Target: MTTKAAEPCVVSFYSTLQTRVDAWLASNEAVRFPHAKLYRHLPELYRFLVELALDPRVPEQERTCTLSAIKYVVAPYDLIPEAVVGTSGFRDDLVLAAMMVDRLCEACGPLPVDEHWPGAGDPREIARTILEAATGIIGTDICQRLRAWLPA

Starting binder: RRRLRRRLRRVLRRLLRFPERYDTETFLSILFDANYLFNHDDQPDFPELFQPILDYLYEAFKKAMKDDPEEIEEFREEIEEVREEFRREFQ

Predicted starting complex, target first:
């Protein structure tokens, strides 16, 4: 049984994430960054991962990887000392989410994906677009470290 | 607030150390709860949610670690230290 405290904590996380994304997109850094618009997908991608992690149709190996990705973005680095430290902010989170979504879309049939995607467009195309830009977002070294965080 | 954060860090690291001991729904709940306690002390409902969330985390840990009473007792002691520090700061 989920307590009422879990609902406010989830709402606070997503609300804060949305606020941070919006603030960053309004910043001078984002104006100069050619991949900035992809960051709008970040809250939807992580909500999608949470829904898929709870879906019993997702294979157990994929569920474990999905939980690792969720842990990476939700837990502060101070709480997971073994985590791969990448760049600060959203860059690692966006690429990691796209890596896991791409993997889940390959591993699962269309029904779990279609039932849980909360946004507009196609999550497969969104993940692919982010991954094609990933080296430009975080560089090759960080991409390799993030892939190692998600066991194959 | 630095003392509370330090004590929280210790408790929350212990809570999240063995994800496999929890079912998926419970793990996600404690993960979001841990983030809330650690990063959202500026929210208006934080003072009234703090102790109920700690209660939930303690019960989840007890269930997950029921075969290790020494670990449960250490966690209980750390939780009580966090409660006392919270009371000192948020009277």
């Amino acid at each position: 049984m989920t307590t009422k405290a879990a609902e406010p904590c989830v709402v606070s996380f997503y609300s804060t994430l949305q606020t941070r994304v919006d603030a960053w997109l309004a910043s001078n850094e984002a104006v100069r960054f050619p991949h900035a618009k992809l960051y709008r997908h970040l809250p939807e991608l992580y909500r999608f991962l949470v829904e898929l992690a709870l879906d019993p149709r997702v294979p157990e190996q994929e569920r474990t990887c999905t939980l690792s990705a969720i842990k990476y973005v939700v837990a502060p680095y101070d709480l997971i000392p073994e985590a791969v430290v990448g760049t600060s902010g959203f860059r690692d989170d966006l690429v990691l989410a796209a890596m896991m979504v791409d993997r889940l879309c390959e591993a699962c049939g269309p029904l779990p994906v279609d039932e849980h995607w909360p946004g507009a467009g196609d999550p497969r195309e969104i993940a692919r677009t982010i991954l094609e830009a990933a080296t430009g977002i975080i560089g090759t070294d960080i991409c390799q470290r993030l892939r190692a965080w998600l066991p194959a | 607030r630095r003392r509370l954060r330090r004590r929280l860090r210790r408790v929350l690291r212990r809570l999240l150390r063995f994800p496999e001991r929890y079912d998926t729904e419970t793990f996600l709940s404690i993960l979001f709860d841990a983030n809330y306690l650690f990063n959202h002390d500026d929210q208006p409902d934080f003072p009234e949610l703090f102790q109920p969330i700690l209660d939930y985390l303690y019960e989840a840990f007890k269930k997950a670690m029921k075969d290790d009473p020494e670990e449960i007792e250490e966690f209980r002691e750390e939780i009580e230290e966090v409660r006392e520090e919270f009371r000192r700061e948020f009277q």

The target is a DUF1232 domain-containing protein from Acidobacteriota, and the binder is a 91-residue minibinder. The site is largely helical and nonpolar. One stretch of the target presents A5, A6, C9, V10 and F13, another V50, A53 and L54, and a third L67, I70, K71 and V74, leading into P76, D78 and L79. The binder lays its second helix across this surface, while its first helix meets the target's D78 and L79. All structures and outcomes here come from computation, and any effect on binding would need to be confirmed by experiment.

Each mutant is compared with the running best, initially the starting binder. Substitutions always refer to binder residues.

We begin in the second helix with L31->E and N35->D. L31 rests against the target's I70, K71, V74 and A75, and N35 against V74. This mutant ranks far worse, and no reliable binding pose emerges. Placing two carboxylates against nonpolar groups probably costs too much in lost hydration, though the two effects cannot be separated.

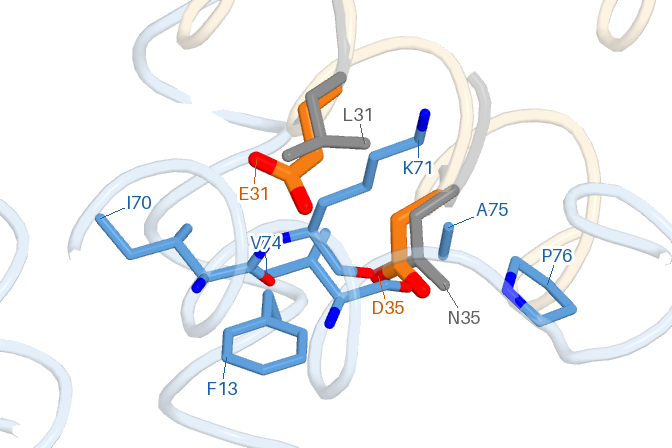
L31->E and N35->D overlaid on the earlier pose near the target's I70, K71 and V74, with old side chains gray, new ones orange and target residues blue. Each close-up shows one of several predicted models, with close polar atoms joined by dashes; a bond that most other predictions lack is treated as absent in the text.

Next come T24->D, where the threonine touches the target's A53, R63 and L67, and Y56->F, where the tyrosine of the third helix touches the target's T3. The pair ranks far worse, leaving the binder's placement uncertain. Aspartate may suit A53 and L67 poorly despite the nearby arginine, but either substitution could be responsible.

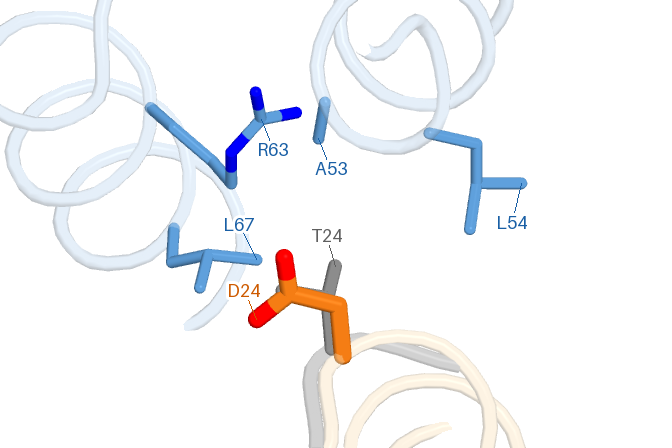
T24->D overlaid on the earlier pose, with the target's A53, L54, R63 and L67.

L31->G removes the side chain that meets the target's I70, K71, V74 and A75. The design ranks far worse, with no dependable pose. Position 31 therefore matters in its own right, probably because glycine both leaves a gap and destabilizes a helix.

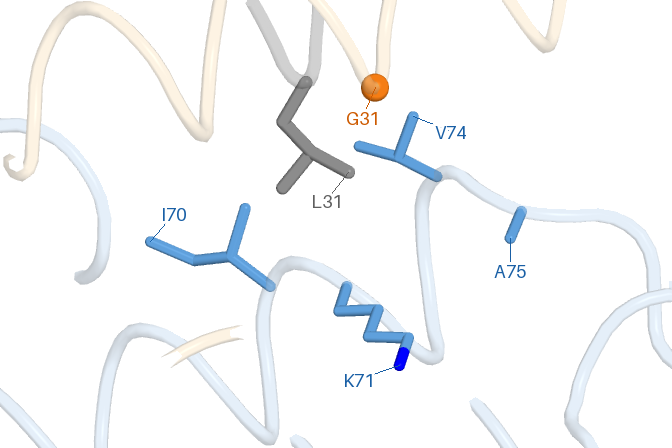
L31->G beside the target's I70, K71, V74 and A75.

With T24->I, the threonine against the target's A53, R63 and L67 becomes fully nonpolar. The ranking is about the same, and the starting binder remains the running best. Isoleucine keeps R63 and L67 but loses A53, while the binder's L16 and E25 pick up the target's L79 and L54. The hydroxyl seems dispensable, and extra hydrocarbon brings no clear benefit.

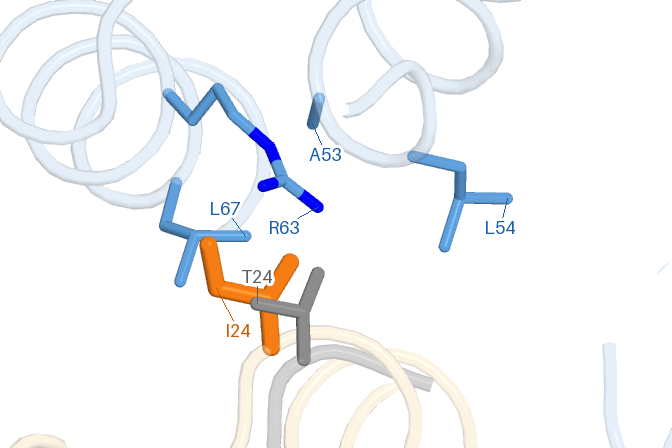
T24->I among the target's A53, L54, R63 and L67.

F38->D replaces a ring in the second helix that lies against the target's P76, D78 and L79. The result ranks far worse and yields no trustworthy pose. A likely reason is that aspartate gives up the ring's packing while bringing negative charge close to D78.

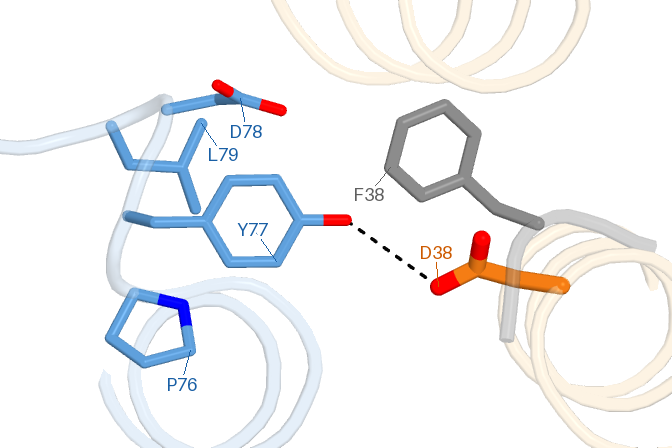
F38->D near the target's P76, Y77, D78 and L79.

D33->E lengthens an acidic side chain of the second helix that only grazes the target's A5, A6 and C9. This mutant ranks far worse, and its binding mode is unresolved. Such light contacts do not explain the drop, although the extra carbon might push the charge into a nonpolar patch.

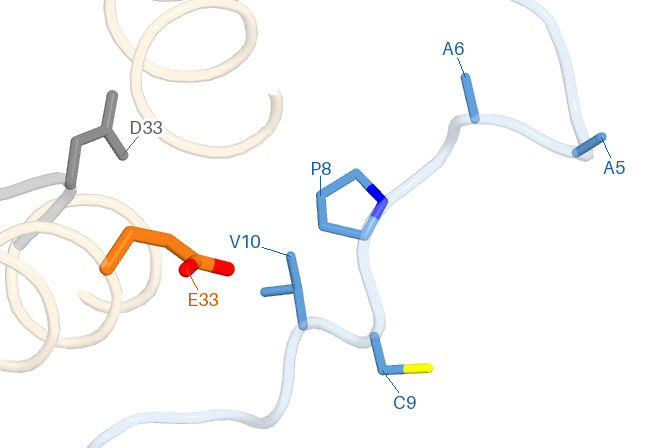
D33->E beside the target's A5, A6, C9 and V10.

Y22->F removes a hydroxyl from a loop residue with no persistent target contact. The mutant ranks better and becomes the running best. F22 also stays clear of the target. Elsewhere the binder's L16 gains the target's L79, while F27 loses K71 and L31 loses V74 and A75. These shifts do not account for the gain, which may arise within the binder's own fold.

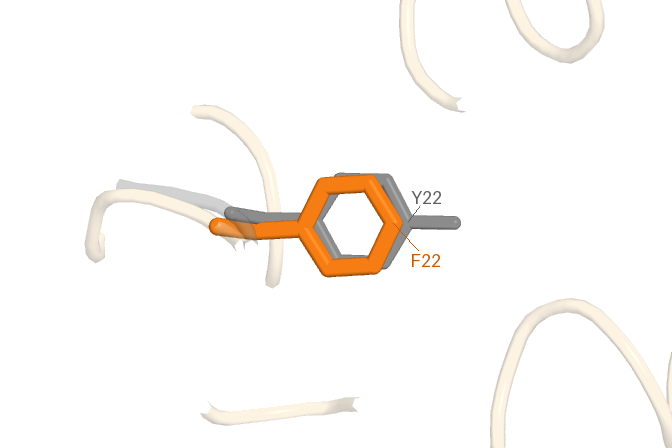
Y22->F, with no target residue close enough to be drawn.

In the first helix, L16->F enlarges a residue that touches the target's L79. The ranking holds about level, so the substitution is not kept. The ring meets the same L79, the binder's L31 regains the target's V74 and A75, and R9 loses its packing with L79. Either nonpolar side chain appears adequate here.

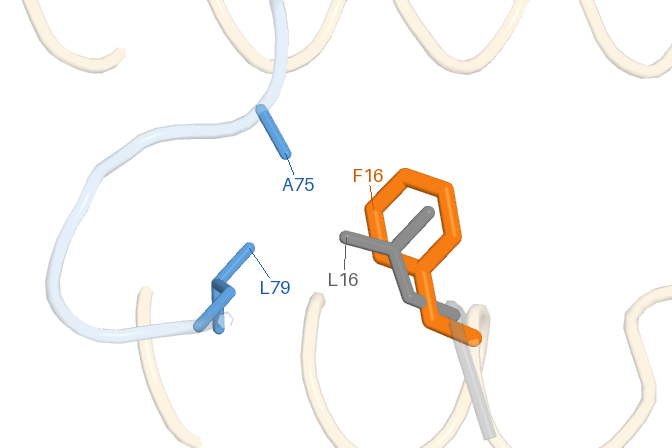
L16->F with the target's A75 and L79.

H40->N alters a loop residue lying against the target's S12 and T16. It ranks neither better nor worse, and the running best stands. Asparagine merely brushes S12, which suggests that the histidine's contacts contribute little.

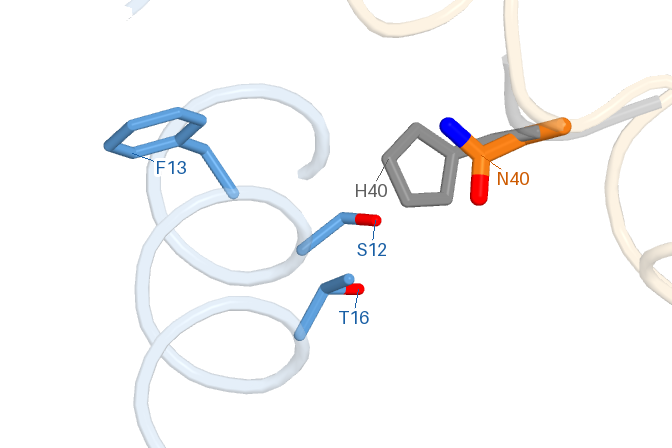
H40->N near the target's S12, F13 and T16.

The next mutant combines E25->T, L28->W, Y36->I and N39->V, all in the second helix. L28 sits against the target's L54, L67 and I70, and Y36 against C9 and S12. E25 only skims the target's M1, T2 and L54, as N39 does P76. Together they rank far worse, with no convincing pose. Tryptophan may overfill the leucine's space, and three beta-branched residues may weaken the helix, but no single cause can be assigned.

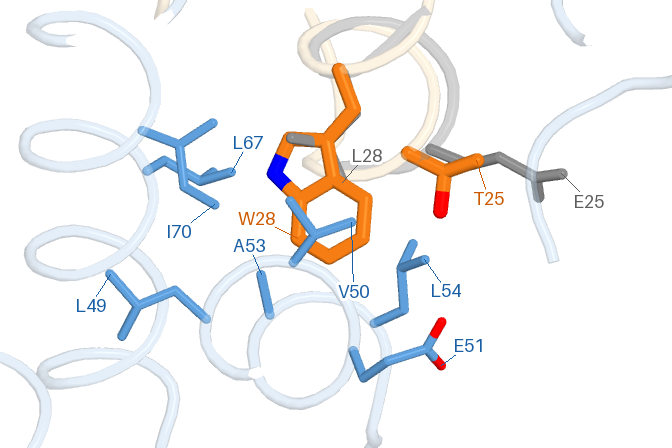
L28->W and E25->T overlaid on the earlier pose, near the target's V50, L54, L67 and I70.

F38->K replaces the ring now touching the target's P76 and D78, and it comes with E78->L in the binder's fourth helix, which has no lasting contact there. This combination ranks far worse. Yet K38 forms a salt bridge with the target's D78 and touches P76 and L79, while the new leucine stays off the target. Among other shifts, the binder's F32 trades the target's Y14 and V50 for Y46, and Y36 loses S12. An ion pair may be a poor exchange for the ring's packing, although the distant substitution could also contribute.

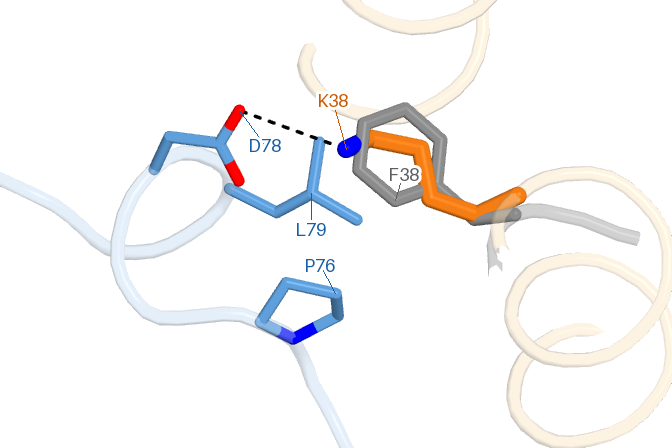
F38->K with the target's P76, D78 and L79.

S29->L and D33->V make two polar positions of the second helix nonpolar. S29 lightly touches the target's T3 and A6, and D33 does the same with A6 and C9. The mutant ranks far worse, and the binder has no well-defined placement. Branched side chains may fit badly here, but the original contacts offer little explanation.

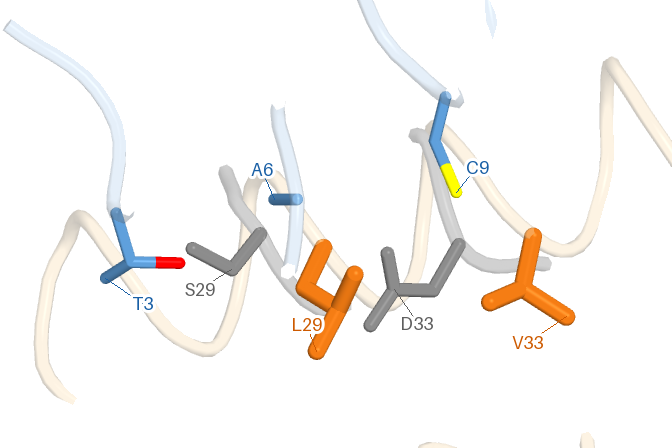
D33->V and S29->L overlaid on the earlier pose, beside the target's T3, A6 and C9.

L28->A shortens the leucine nestled among the target's L54, L67 and I70. On its own, this change ranks far worse and gives no reliable pose. Since alanine favors helices, lost packing is the likelier cause. Taken with the tryptophan mutant, it suggests a space suited to leucine's size.

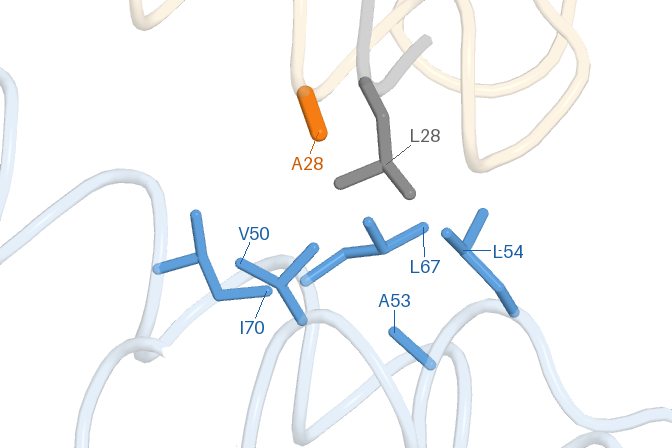
L28->A among the target's V50, L54, L67 and I70.

Now L12->F, at a first-helix position touching the target's L79, is paired with Y56->F, whose tyrosine has no regular target contact in the running best. The pair ranks better, and both are carried forward. F12 lies against L79, while F56 stays off the target. The binder's R5 gains a salt bridge with the target's D78, A34 meets P76 and N35 meets F13, but R9, R13 and L16 lose packing with L79. The larger ring may reseat the first helix, though neither substitution is tested alone. That Y56->F is tolerated here points toward T24->D as the trouble in the earlier pair.

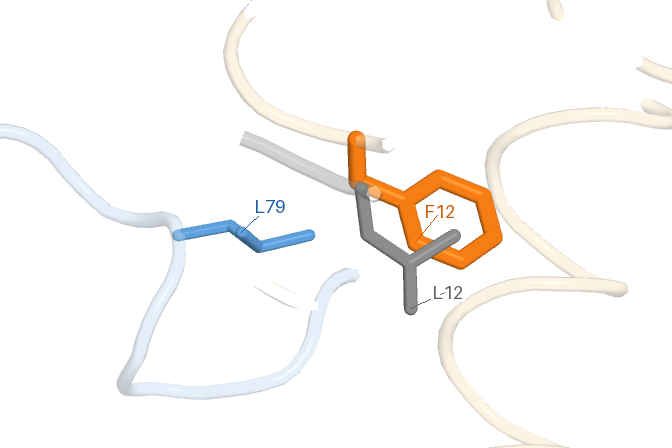
L12->F beside the target's L79.

F32->H and F38->V change two rings of the second helix. F32 is surrounded by the target's C9, V10, F13, Y14, V50 and V74, and F38 touches P76. The design ranks far worse. The pose shifts, neither new residue keeps a stable contact, and the binder's R5 and R13 lose the target's D78 as F27 loses L67. Histidine is probably too polar for that pocket and valine may be too short to reach P76, but their shares are unknown.

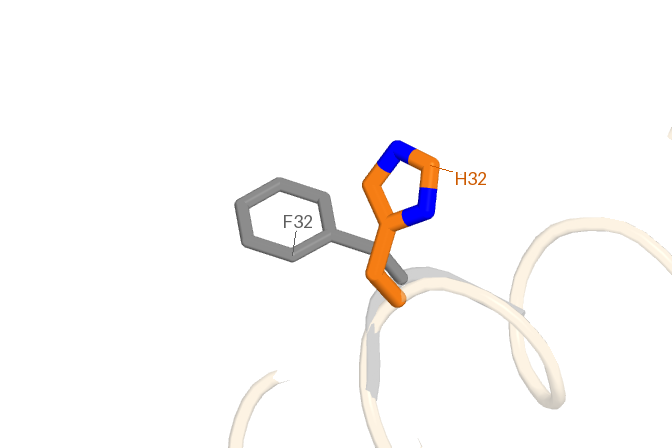
F32->H with the previous binder overlaid on the new pose, and no target residue close enough to be drawn.

Another mutant brings together L16->F, F27->Y, D33->M and H40->N. Beforehand, L16 grazes the target's K71 and L79, F27 touches L67, D33 grazes A6 and C9, and H40 rests on S12 and T16. This set ranks better and becomes the running best. F16 now packs against K71 and L79, Y27 keeps L67, M33 settles onto A5, A6 and C9, and N40 only brushes S12. The binder's N35 also gains the target's V74.

Methionine is a plausible contributor, since it is uncharged, unlike glutamate, and unbranched, unlike valine. L16->F and H40->N also made little difference singly on an earlier design. Still, no mutant isolates D33->M or F27->Y, so the credit belongs to the set.

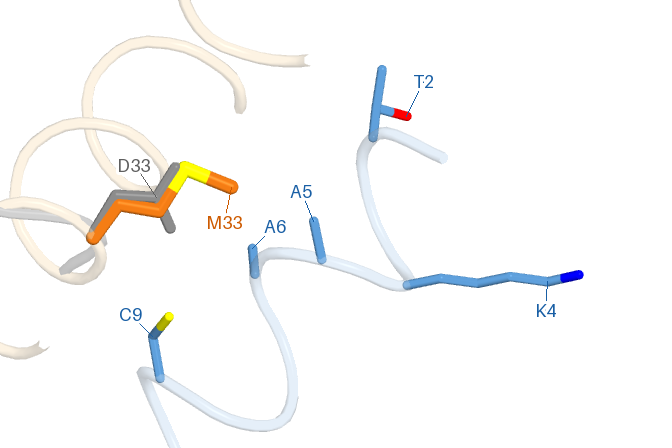
D33->M beside the target's A5, A6 and C9.

That design is the best overall and ranks far better than the start, with a confidently predicted interface. It carries L12->F, L16->F, Y22->F, F27->Y, D33->M, H40->N and Y56->F.

Final binder: RRRLRRRLRRVFRRLFRFPERFDTETYLSILFMANYLFNNDDQPDFPELFQPILDFLYEAFKKAMKDDPEEIEEFREEIEEVREEFRREFQ

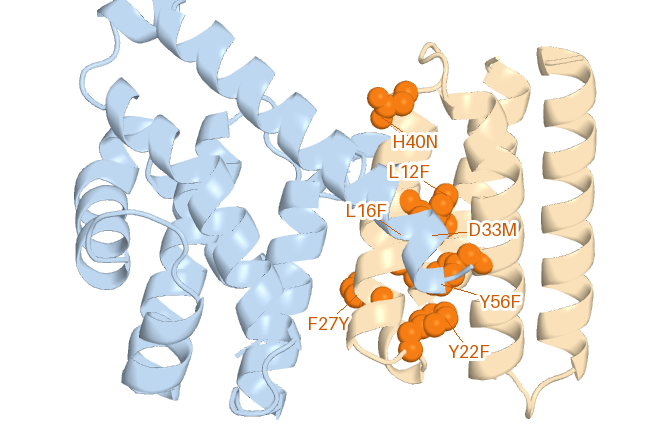
The final complex, with the target pale blue, the binder pale orange and the side chains that differ from the start shown as orange spheres.

For this target, the predictions favor a binder whose second helix presents well-fitted nonpolar side chains. They favor leucine at 28 against the target's L54, L67 and I70, leucine at 31 against I70 and K71, and phenylalanine at 38 against P76. The best design also keeps phenylalanine at 32 in the pocket around the target's V10, F13 and V74, and places methionine at 33 over A5, A6 and C9. In its first helix, phenylalanines at 12 and 16 cover the target's L79, R5 and R9 form salt bridges with D78, and R13 hydrogen-bonds to that residue's backbone. Away from the interface, phenylalanine is preferred to tyrosine at 22.

Binder position 24 accepts threonine or isoleucine, 16 leucine or phenylalanine, and 40 histidine or asparagine. The predictions disfavor shrinking 28 or 31, and placing an acid at 38 or glutamate at 33. Combined substitutions also caution against acids at 24, 31 and 35, tryptophan at 28, histidine at 32, branched residues at 29 and 33, and giving up the ring at 38, even for a salt bridge.